Biochemist: The target is a DUF6265 domain-containing protein from Gemmatimonadota.

Target sequence: MTPPRPSSFRRRLVRVALAAVAAIAGALPAQAQGTTSAPSPTLPVPAGDTTAVGRLPAWLAGCWESRTPTRVMTEIWMRPEGGLMIGGSRTVVRDVAREFEHLRLEATPAALTYVAQPGGRAATRFRASLVSDTLLVFEDPTHDFPQRIRYRRIRADSLVARIEGGEGATDRGFDFPMRRVSCDASP

Starting minibinder: DEIERAKAALQDEFFDELFDARFRYYSRAPDGGELDDDSYADMLEEMDRLMNEYERQLREVEE

The two are predicted to dock like this:
Amino acid sequence: MTPPRPSSFRRRLVRVALAAVAAIAGALPAQAQGTTSAPSPTLPVPAGDTTAVGRLPAWLAGCWESRTPTRVMTEIWMRPEGGLMIGGSRTVVRDVAREFEHLRLEATPAALTYVAQPGGRAATRFRASLVSDTLLVFEDPTHDFPQRIRYRRIRADSLVARIEGGEGATDRGFDFPMRRVSCDASP
Amino acid sequence: DEIERAKAALQDEFFDELFDARFRYYSRAPDGGELDDDSYADMLEEMDRLMNEYERQLREVEE
């Protein structure tokens, strides 16, 4: 009944963090400091599970934008090929790029995994718990924040990206509505 | 409604501040790489302070 806390230390860690989807992924202290259990050569290509290829969410491919008066977030994804989708993001605040990340979705016999590398730095991995034509959910319950990443397709040209998690059953979360935009270099 | 617009504006400002803070710390990292442990801890504390302030402001809007 009484809460098991070293509350202040854990609360600080849990509260850390909240940037666009990727930036938070790289902030986890345990991931950066722990003895890596990370599978070393991350990929060449997820091997061998053709059924996993069918689970990659082709509807996510293309270019997406979330815009406020001061911030533009852009996210891109290549079409699925060979069990892999490669992507990236860029966040601009007041006309200056502040963050970028490398992203990918990897399909293997065991899992579909969302991998984020903010600034090209250490990767954070989230395993898919739901993949459908309208909803993607990726989770890492050992992560400080976020513990879940959601992409919900509203229409063919709009989605809401959401990051969520934290202490307790009711998780704090943040929505980033995004619209599909042309990937053309010429606006 | 007006309350939802106020919440959205607080969230937008909060994220702008988070991105600015992360940028400041990583801009000073040697060779553009990872932060050392002390700088990383300092960044995490600043981000936590920004989050606490955001949550406090959010409660004021909801009251």
């Amino acid at each position: 009944m009484t809460p098991p806390r070293p509350s202040s230390f854990r609360r600080r860690l849990v509260r850390v963090a909240l940037a666009a989807v990727a930036a938070i992924a790289g902030a986890l202290p345990a991931q950066a400091q722990g003895t890596t259990s990370a599978p070393s050569p991350t990929l060449p290509v997820p091997a061998g599970d053709t059924t996993a290829v069918g689970r990659l969410p082709a509807w996510l491919a293309g270019c997406w934008e979330s815009r406020t008066p001061t911030r533009v977030m852009t996210e891109i994804w290549m079409r699925p090929e060979g069990g892999l989708m490669i992507g990236g993001s860029r966040t601009v605040v007041r006309d200056v790029a502040r963050e970028f990340e490398h992203l990918r979705l990897e399909a293997t016999p065991a899992a579909l995994t969302y991998v984020a590398q903010p600034g090209g730095r250490a990767a954070t991995r989230f395993r898919a718990s739901l993949v459908s034509d309208t909803l993607l959910v990726f989770e890492d319950p050992t992560h400080d924040f976020p513990q879940r990443i959601r992409y919900r397709r509203i229409r063919a040209d709009s989605l809401v990206a959401r990051i969520e998690g934290g202490e307790g059953a009711t998780d704090r979360g943040f929505d980033f509505p995004m619209r599909r935009v042309s990937c053309d270099a010429s606006p | 409604d007006e309350i939802e617009r106020a919440k959205a504006a607080l969230q937008d400002e909060f994220f702008d501040e988070l991105f600015d803070a992360r940028f400041r710390y990583y801009s000073r990292a040697p060779d553009g790489g990872e932060l050392d442990d002390d700088s990383y801890a300092d960044m995490l504390e600043e981000m936590d302070r920004l989050m606490n302030e955001y949550e406090r402001q959010l409660r004021e809007v909801e009251e």

Structural biologist: Every structure and binding effect here comes from computation, not experiment.

Biochemist: Binder E34, in the loop, contacts target R121 and hydrogen-bonds to the A122 backbone; D48, in helix 2, has no steady partner. Does E34Y/D48Y weaken binding?

Structural biologist: Yes, greatly, the predictions say. No reliable binding mode emerges. Losing an acid beside the target's arginine may contribute.

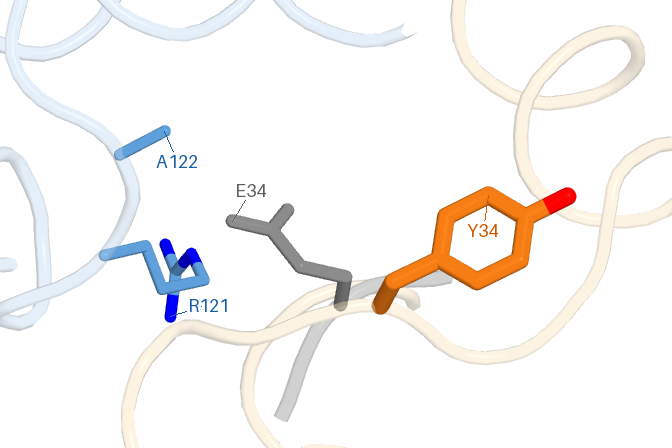
E34Y near target R121 and A122, overlaid on the earlier pose, with the old side chain gray, the new orange and target residues blue. Dashes in these pictures mark polar contacts in a single prediction; the description keeps to bonds found in a majority of the models.

Biochemist: In helix 1, D16 hydrogen-bonds to target T70, touches V93 and pairs with R71 and R94. Binder F23 rests on target R98. Is D16E/F23V worse than the template, our best design so far?

Structural biologist: Yes, far worse as modelled, with no dependable pose. Glutamate may overreach aspartate's partners, and valine may fall short of the arginine.

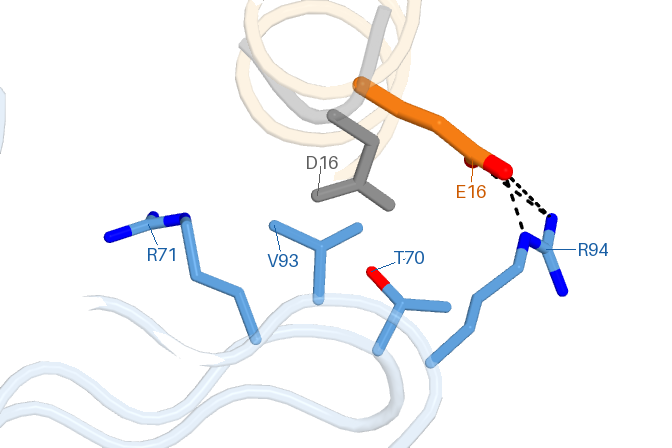
D16E with target T70, R71, V93 and R94.

Biochemist: Binder F15 lies against target A19, F174 and F176, while D20 forms salt bridges to target R94 and R98. What does F15M/D20R do?

Structural biologist: Predicted binding falls sharply, and placement becomes uncertain. I suspect the charge reversal, which would confront two target arginines with another.

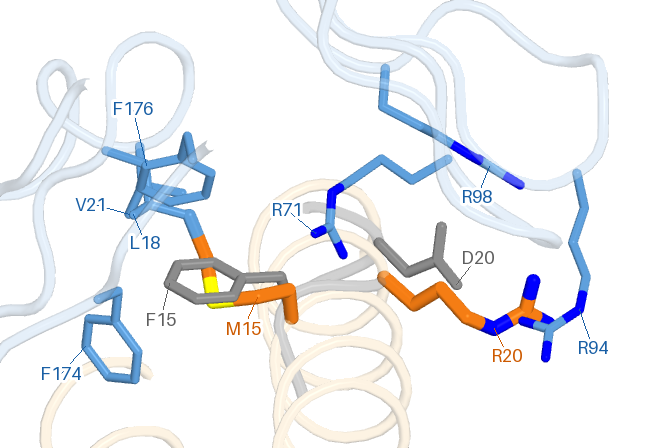
F15M/D20R with target R94, R98, F174 and F176.

Biochemist: Binder Q11 touches target F174 and hydrogen-bonds to the D175 backbone; binder E55 pairs with target R172. Briefly, Q11N/E55M and binding?

Structural biologist: Severely impaired in the prediction, with no trustworthy complex. Methionine cannot keep the salt bridge, though either substitution could be responsible.

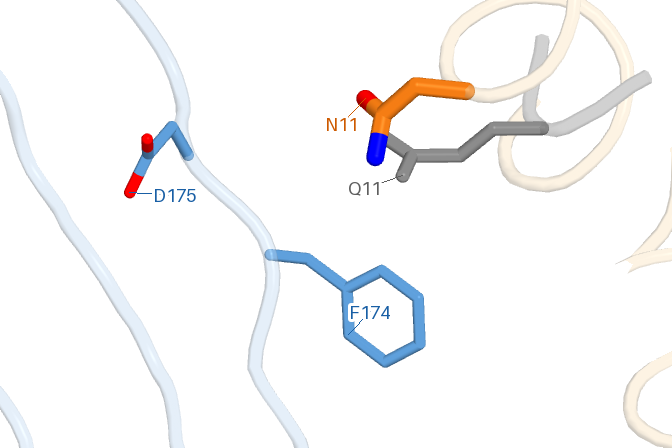
Q11N with target F174 and D175.

Biochemist: Binder D20 and F23 both engage target R98, and D20 also R94. Would D20S/F23Y be preferred?

Structural biologist: No, the template is expected to bind far better. The variant finds no convincing pose, perhaps again because position 20 loses its negative charge.

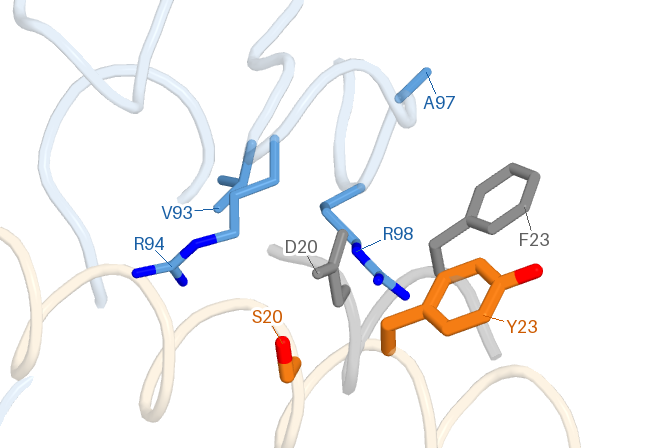
D20S/F23Y with target V93, R94, A97 and R98.

Biochemist: Binder D16 bridges target R71 and R94, and binder R22 pairs with target E99, close to R121. Is D16H/R22Y worth pursuing?

Structural biologist: No, computed binding is much poorer and the docking unclear. Removing charged partners for both basic and acidic target residues is a plausible cause.

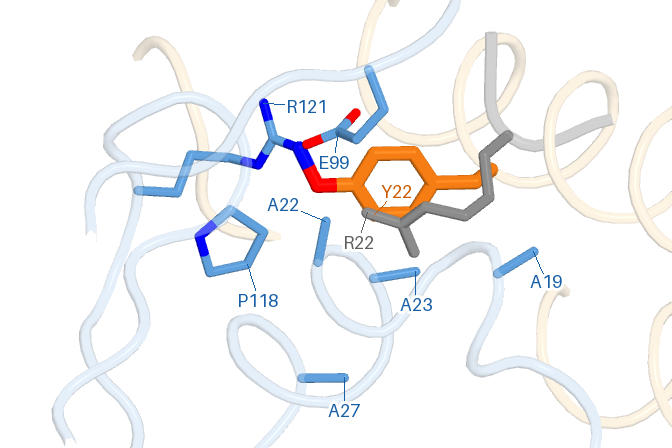
R22Y with target E99, P118 and R121.

Biochemist: Neither D48 nor N52, in helix 2, touches the target steadily. Does D48S/N52D weaken binding?

Structural biologist: No, it is predicted to be about equivalent, so the template stays. The pose shifts, S48 grazes target L13, and D52 remains unengaged. Apparently little is at stake there.

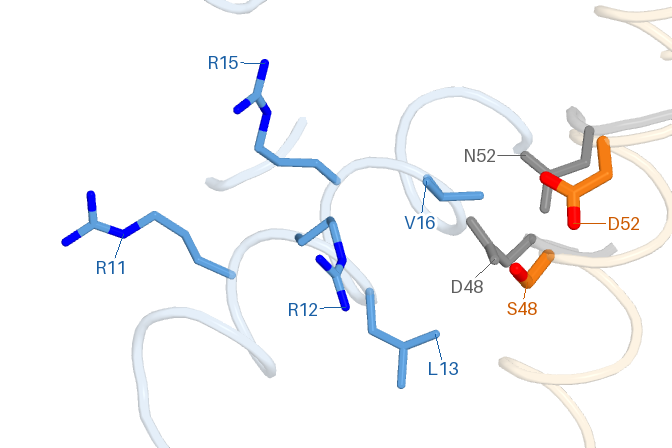
D48S/N52D with target R12, L13 and R15.

Biochemist: Binder L18 brushes target A19, while F19 nestles among target A19, A20, R71, T91, V93 and E99. Is L18S/F19W worse than the template?

Structural biologist: Yes, far worse in the model, which cannot place it reliably. Tryptophan may crowd that site, and serine may destabilize the helix.

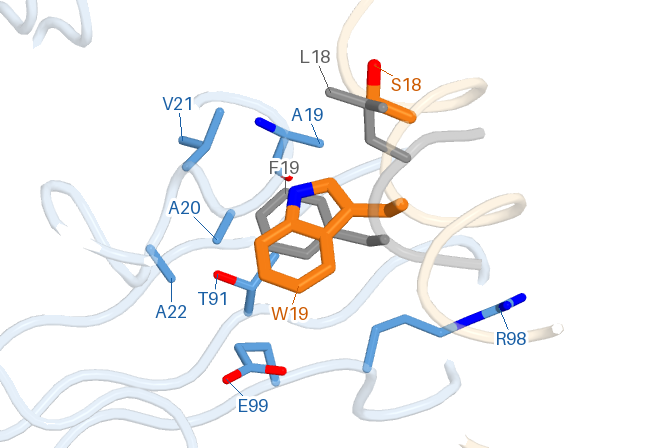
L18S/F19W with target A19, A20, T91 and E99.

Biochemist: Starting from that same enclosed F19 and the unengaged N52, what consequence does F19I/N52W have?

Structural biologist: Predicted binding strengthens, making this the template. In a shifted pose, I19 meets target V93, R98 and E99, while W52 has no steady partner. Binder Q11 switches its hydrogen bond from target D175 to the G173 backbone, and binder F15 and R22 gain packing on target R71 and E99, respectively. A compact hydrophobe may seat helix 1 better, but neither substitution is isolated.

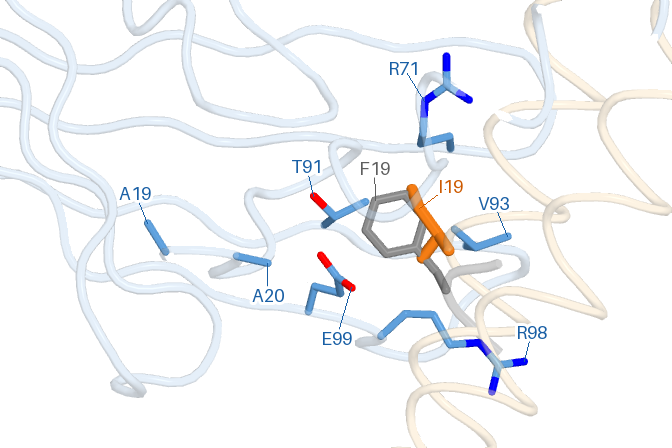
F19I with target T91, V93, R98 and E99.

Biochemist: Binder Q11 now holds target G173 and F174, and Y40, in helix 2, lacks a steady contact. Briefly, Q11L/Y40W?

Structural biologist: It impairs predicted binding. W40 reaches target L28 and P29, and L11 still touches F174, but the pose shifts and binder F14 leaves that ring. Leucine's side chain cannot hydrogen-bond to the backbone, which probably matters.

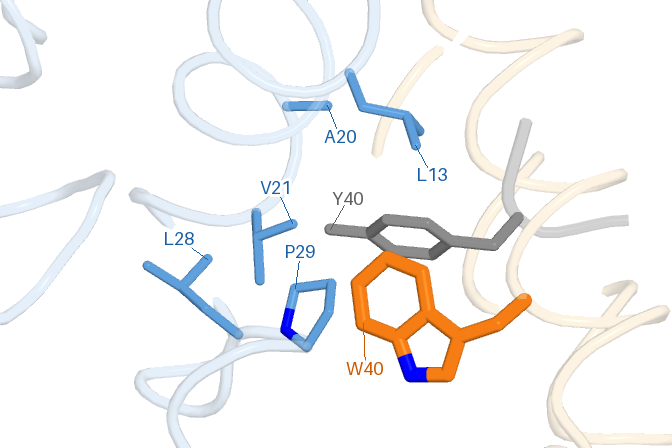
Y40W with target L28 and P29.

Biochemist: Binder F15 contacts target R71, F174 and F176, and Y26 leans on target R121. Would F15V/Y26I be preferred?

Structural biologist: No, the model favors the template. V15 keeps those partners, but I26 only skims R121. The binder moves, gaining contact with target V14 but losing hydrogen bonds to G173 and A122. The arginine may need a broad ring beside it.

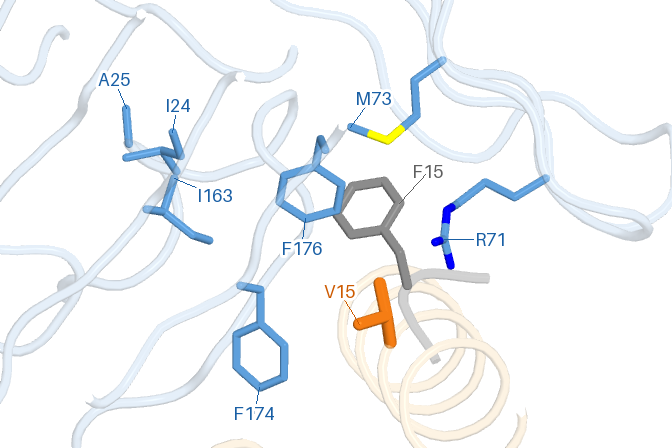
F15V with target R71, F174 and F176.

Biochemist: Binder I19 sits against target V93, R98 and E99, and binder R22 pairs with that glutamate. Is I19E/R22P worth pursuing?

Structural biologist: No, expected binding is far weaker, without a credible pose. Proline likely disrupts helix 1, and the new acid could repel target E99.

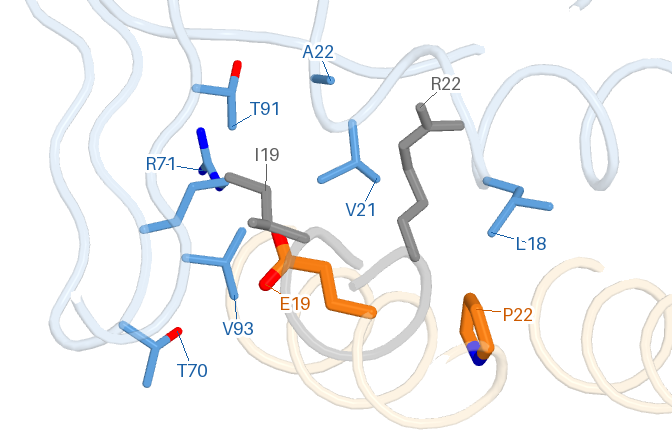
I19E/R22P with target R71, T91 and V93.

Biochemist: Binder R22 has that salt bridge, and E45, in helix 2, just brushes target F9. Does R22Y/E45R weaken binding?

Structural biologist: Yes, greatly in the prediction, leaving the arrangement unresolved. Every replacement of R22 so far accompanies a steep drop, suggesting arginine matters, although it never changes alone.

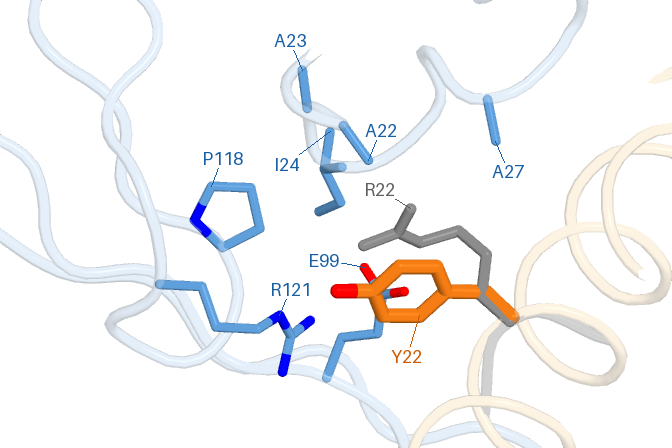
R22Y, overlaid on the earlier pose, near target E99 and R121.

Biochemist: Binder F23 covers target R98, and G32, in the loop, grazes target R121. Is F23L/G32A worse than the template?

Structural biologist: Yes, computed binding is far worse. L23 still touches R98, while A32 has no steady partner. As the pose shifts, binder D20 loses its salt bridge to R98 and F14 leaves target F174. The flat ring may position that arginine, or the loop may need glycine's flexibility.

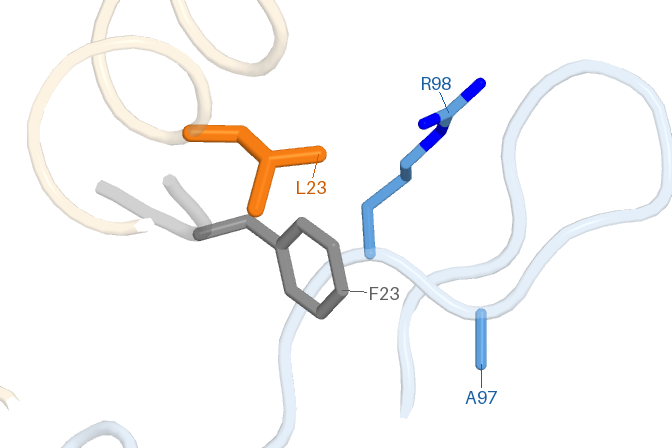
F23L with target A97 and R98.

Biochemist: Binder Q11 engages target G173 and F174, and F15 touches target R71, F174 and F176. What does Q11N/F15A do?

Structural biologist: Binding is predicted to strengthen, so this becomes the template. N11 lies against target F174 and D175, hydrogen-bonding to the latter's backbone, and A15 retains F174 and F176. The binder resettles: I19 reaches target T91, L44 reaches D144 and M51 reaches F174, though R22 stops packing on E99. Smaller side chains may let both helices approach. Since Q11N fared badly alongside E55M, context evidently matters.

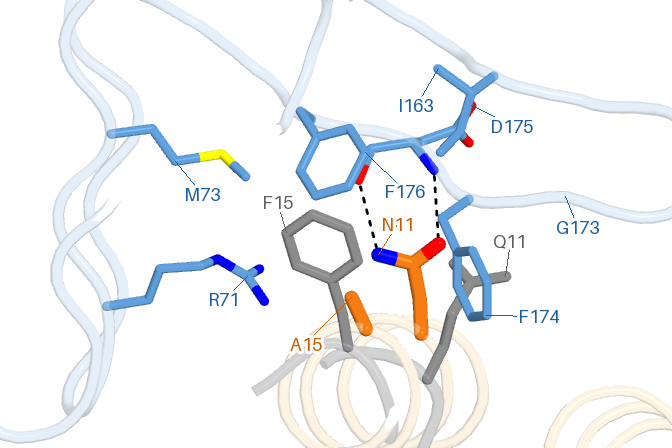
Q11N/F15A with target F174, D175 and F176.

Biochemist: Binder F23 still rests on target R98, and G33, in the loop, skims target R121. Briefly, F23Y/G33K?

Structural biologist: Predicted binding is impaired. Y23 and K33 keep those contacts, but the pose shifts. Despite new packing on target F145, F9 and R5, binder D12 loses its backbone hydrogen bond to target R71, and E34 its packing on R121. Lysine near that arginine may be unfavorable, though the hydroxyl could also contribute.

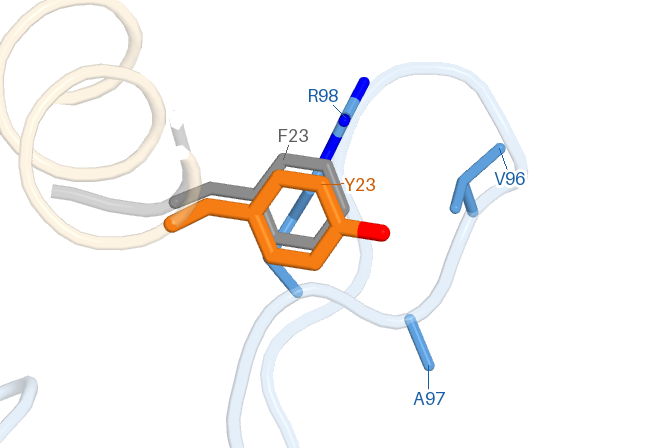
F23Y with target V96, A97 and R98.

Biochemist: Which design is best overall?

Structural biologist: The one carrying Q11N/F15A/F19I/N52W, with a confidently modelled interface and far better predicted binding than the start: DEIERAKAALNDEFADELIDARFRYYSRAPDGGELDDDSYADMLEEMDRLMWEYERQLREVEE

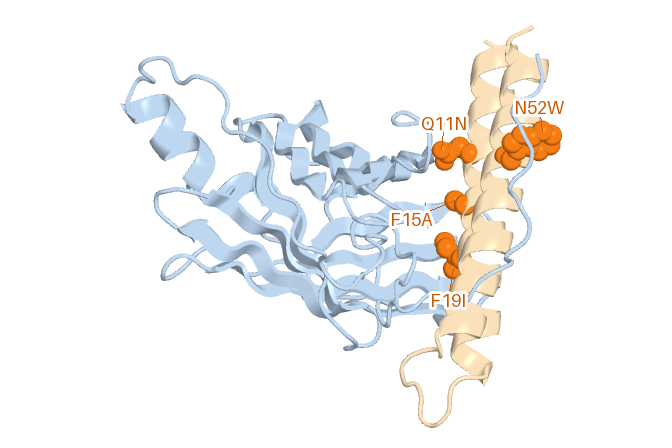
The final complex, target pale blue and binder pale orange, with substituted side chains as orange spheres.

Biochemist: What does this target want from a binder?

Structural biologist: The predictions favor acids facing its arginines: binder D12 and D16 at target R71, D20 at R94 and R98, and D48 at R172. They favor rings at binder 23 and 26, against target R98 and R121, with E34 also beside R121.

Around target F174, they favor binder F14, M51 and Y54, together with a small A15 and an N11 that hydrogen-bonds to the D175 backbone. Position 19 suits a compact hydrophobe against target T91 and V93. Binder R22 seems worth keeping, although it ends up against target A19 and V21, so its earlier salt bridge is not the whole explanation.

They disfavor replacing D16, D20, F23 or the loop glycines, putting bulk or charge at 19, and placing proline within helix 1. Because substitutions come in pairs, each single-position preference remains an inference.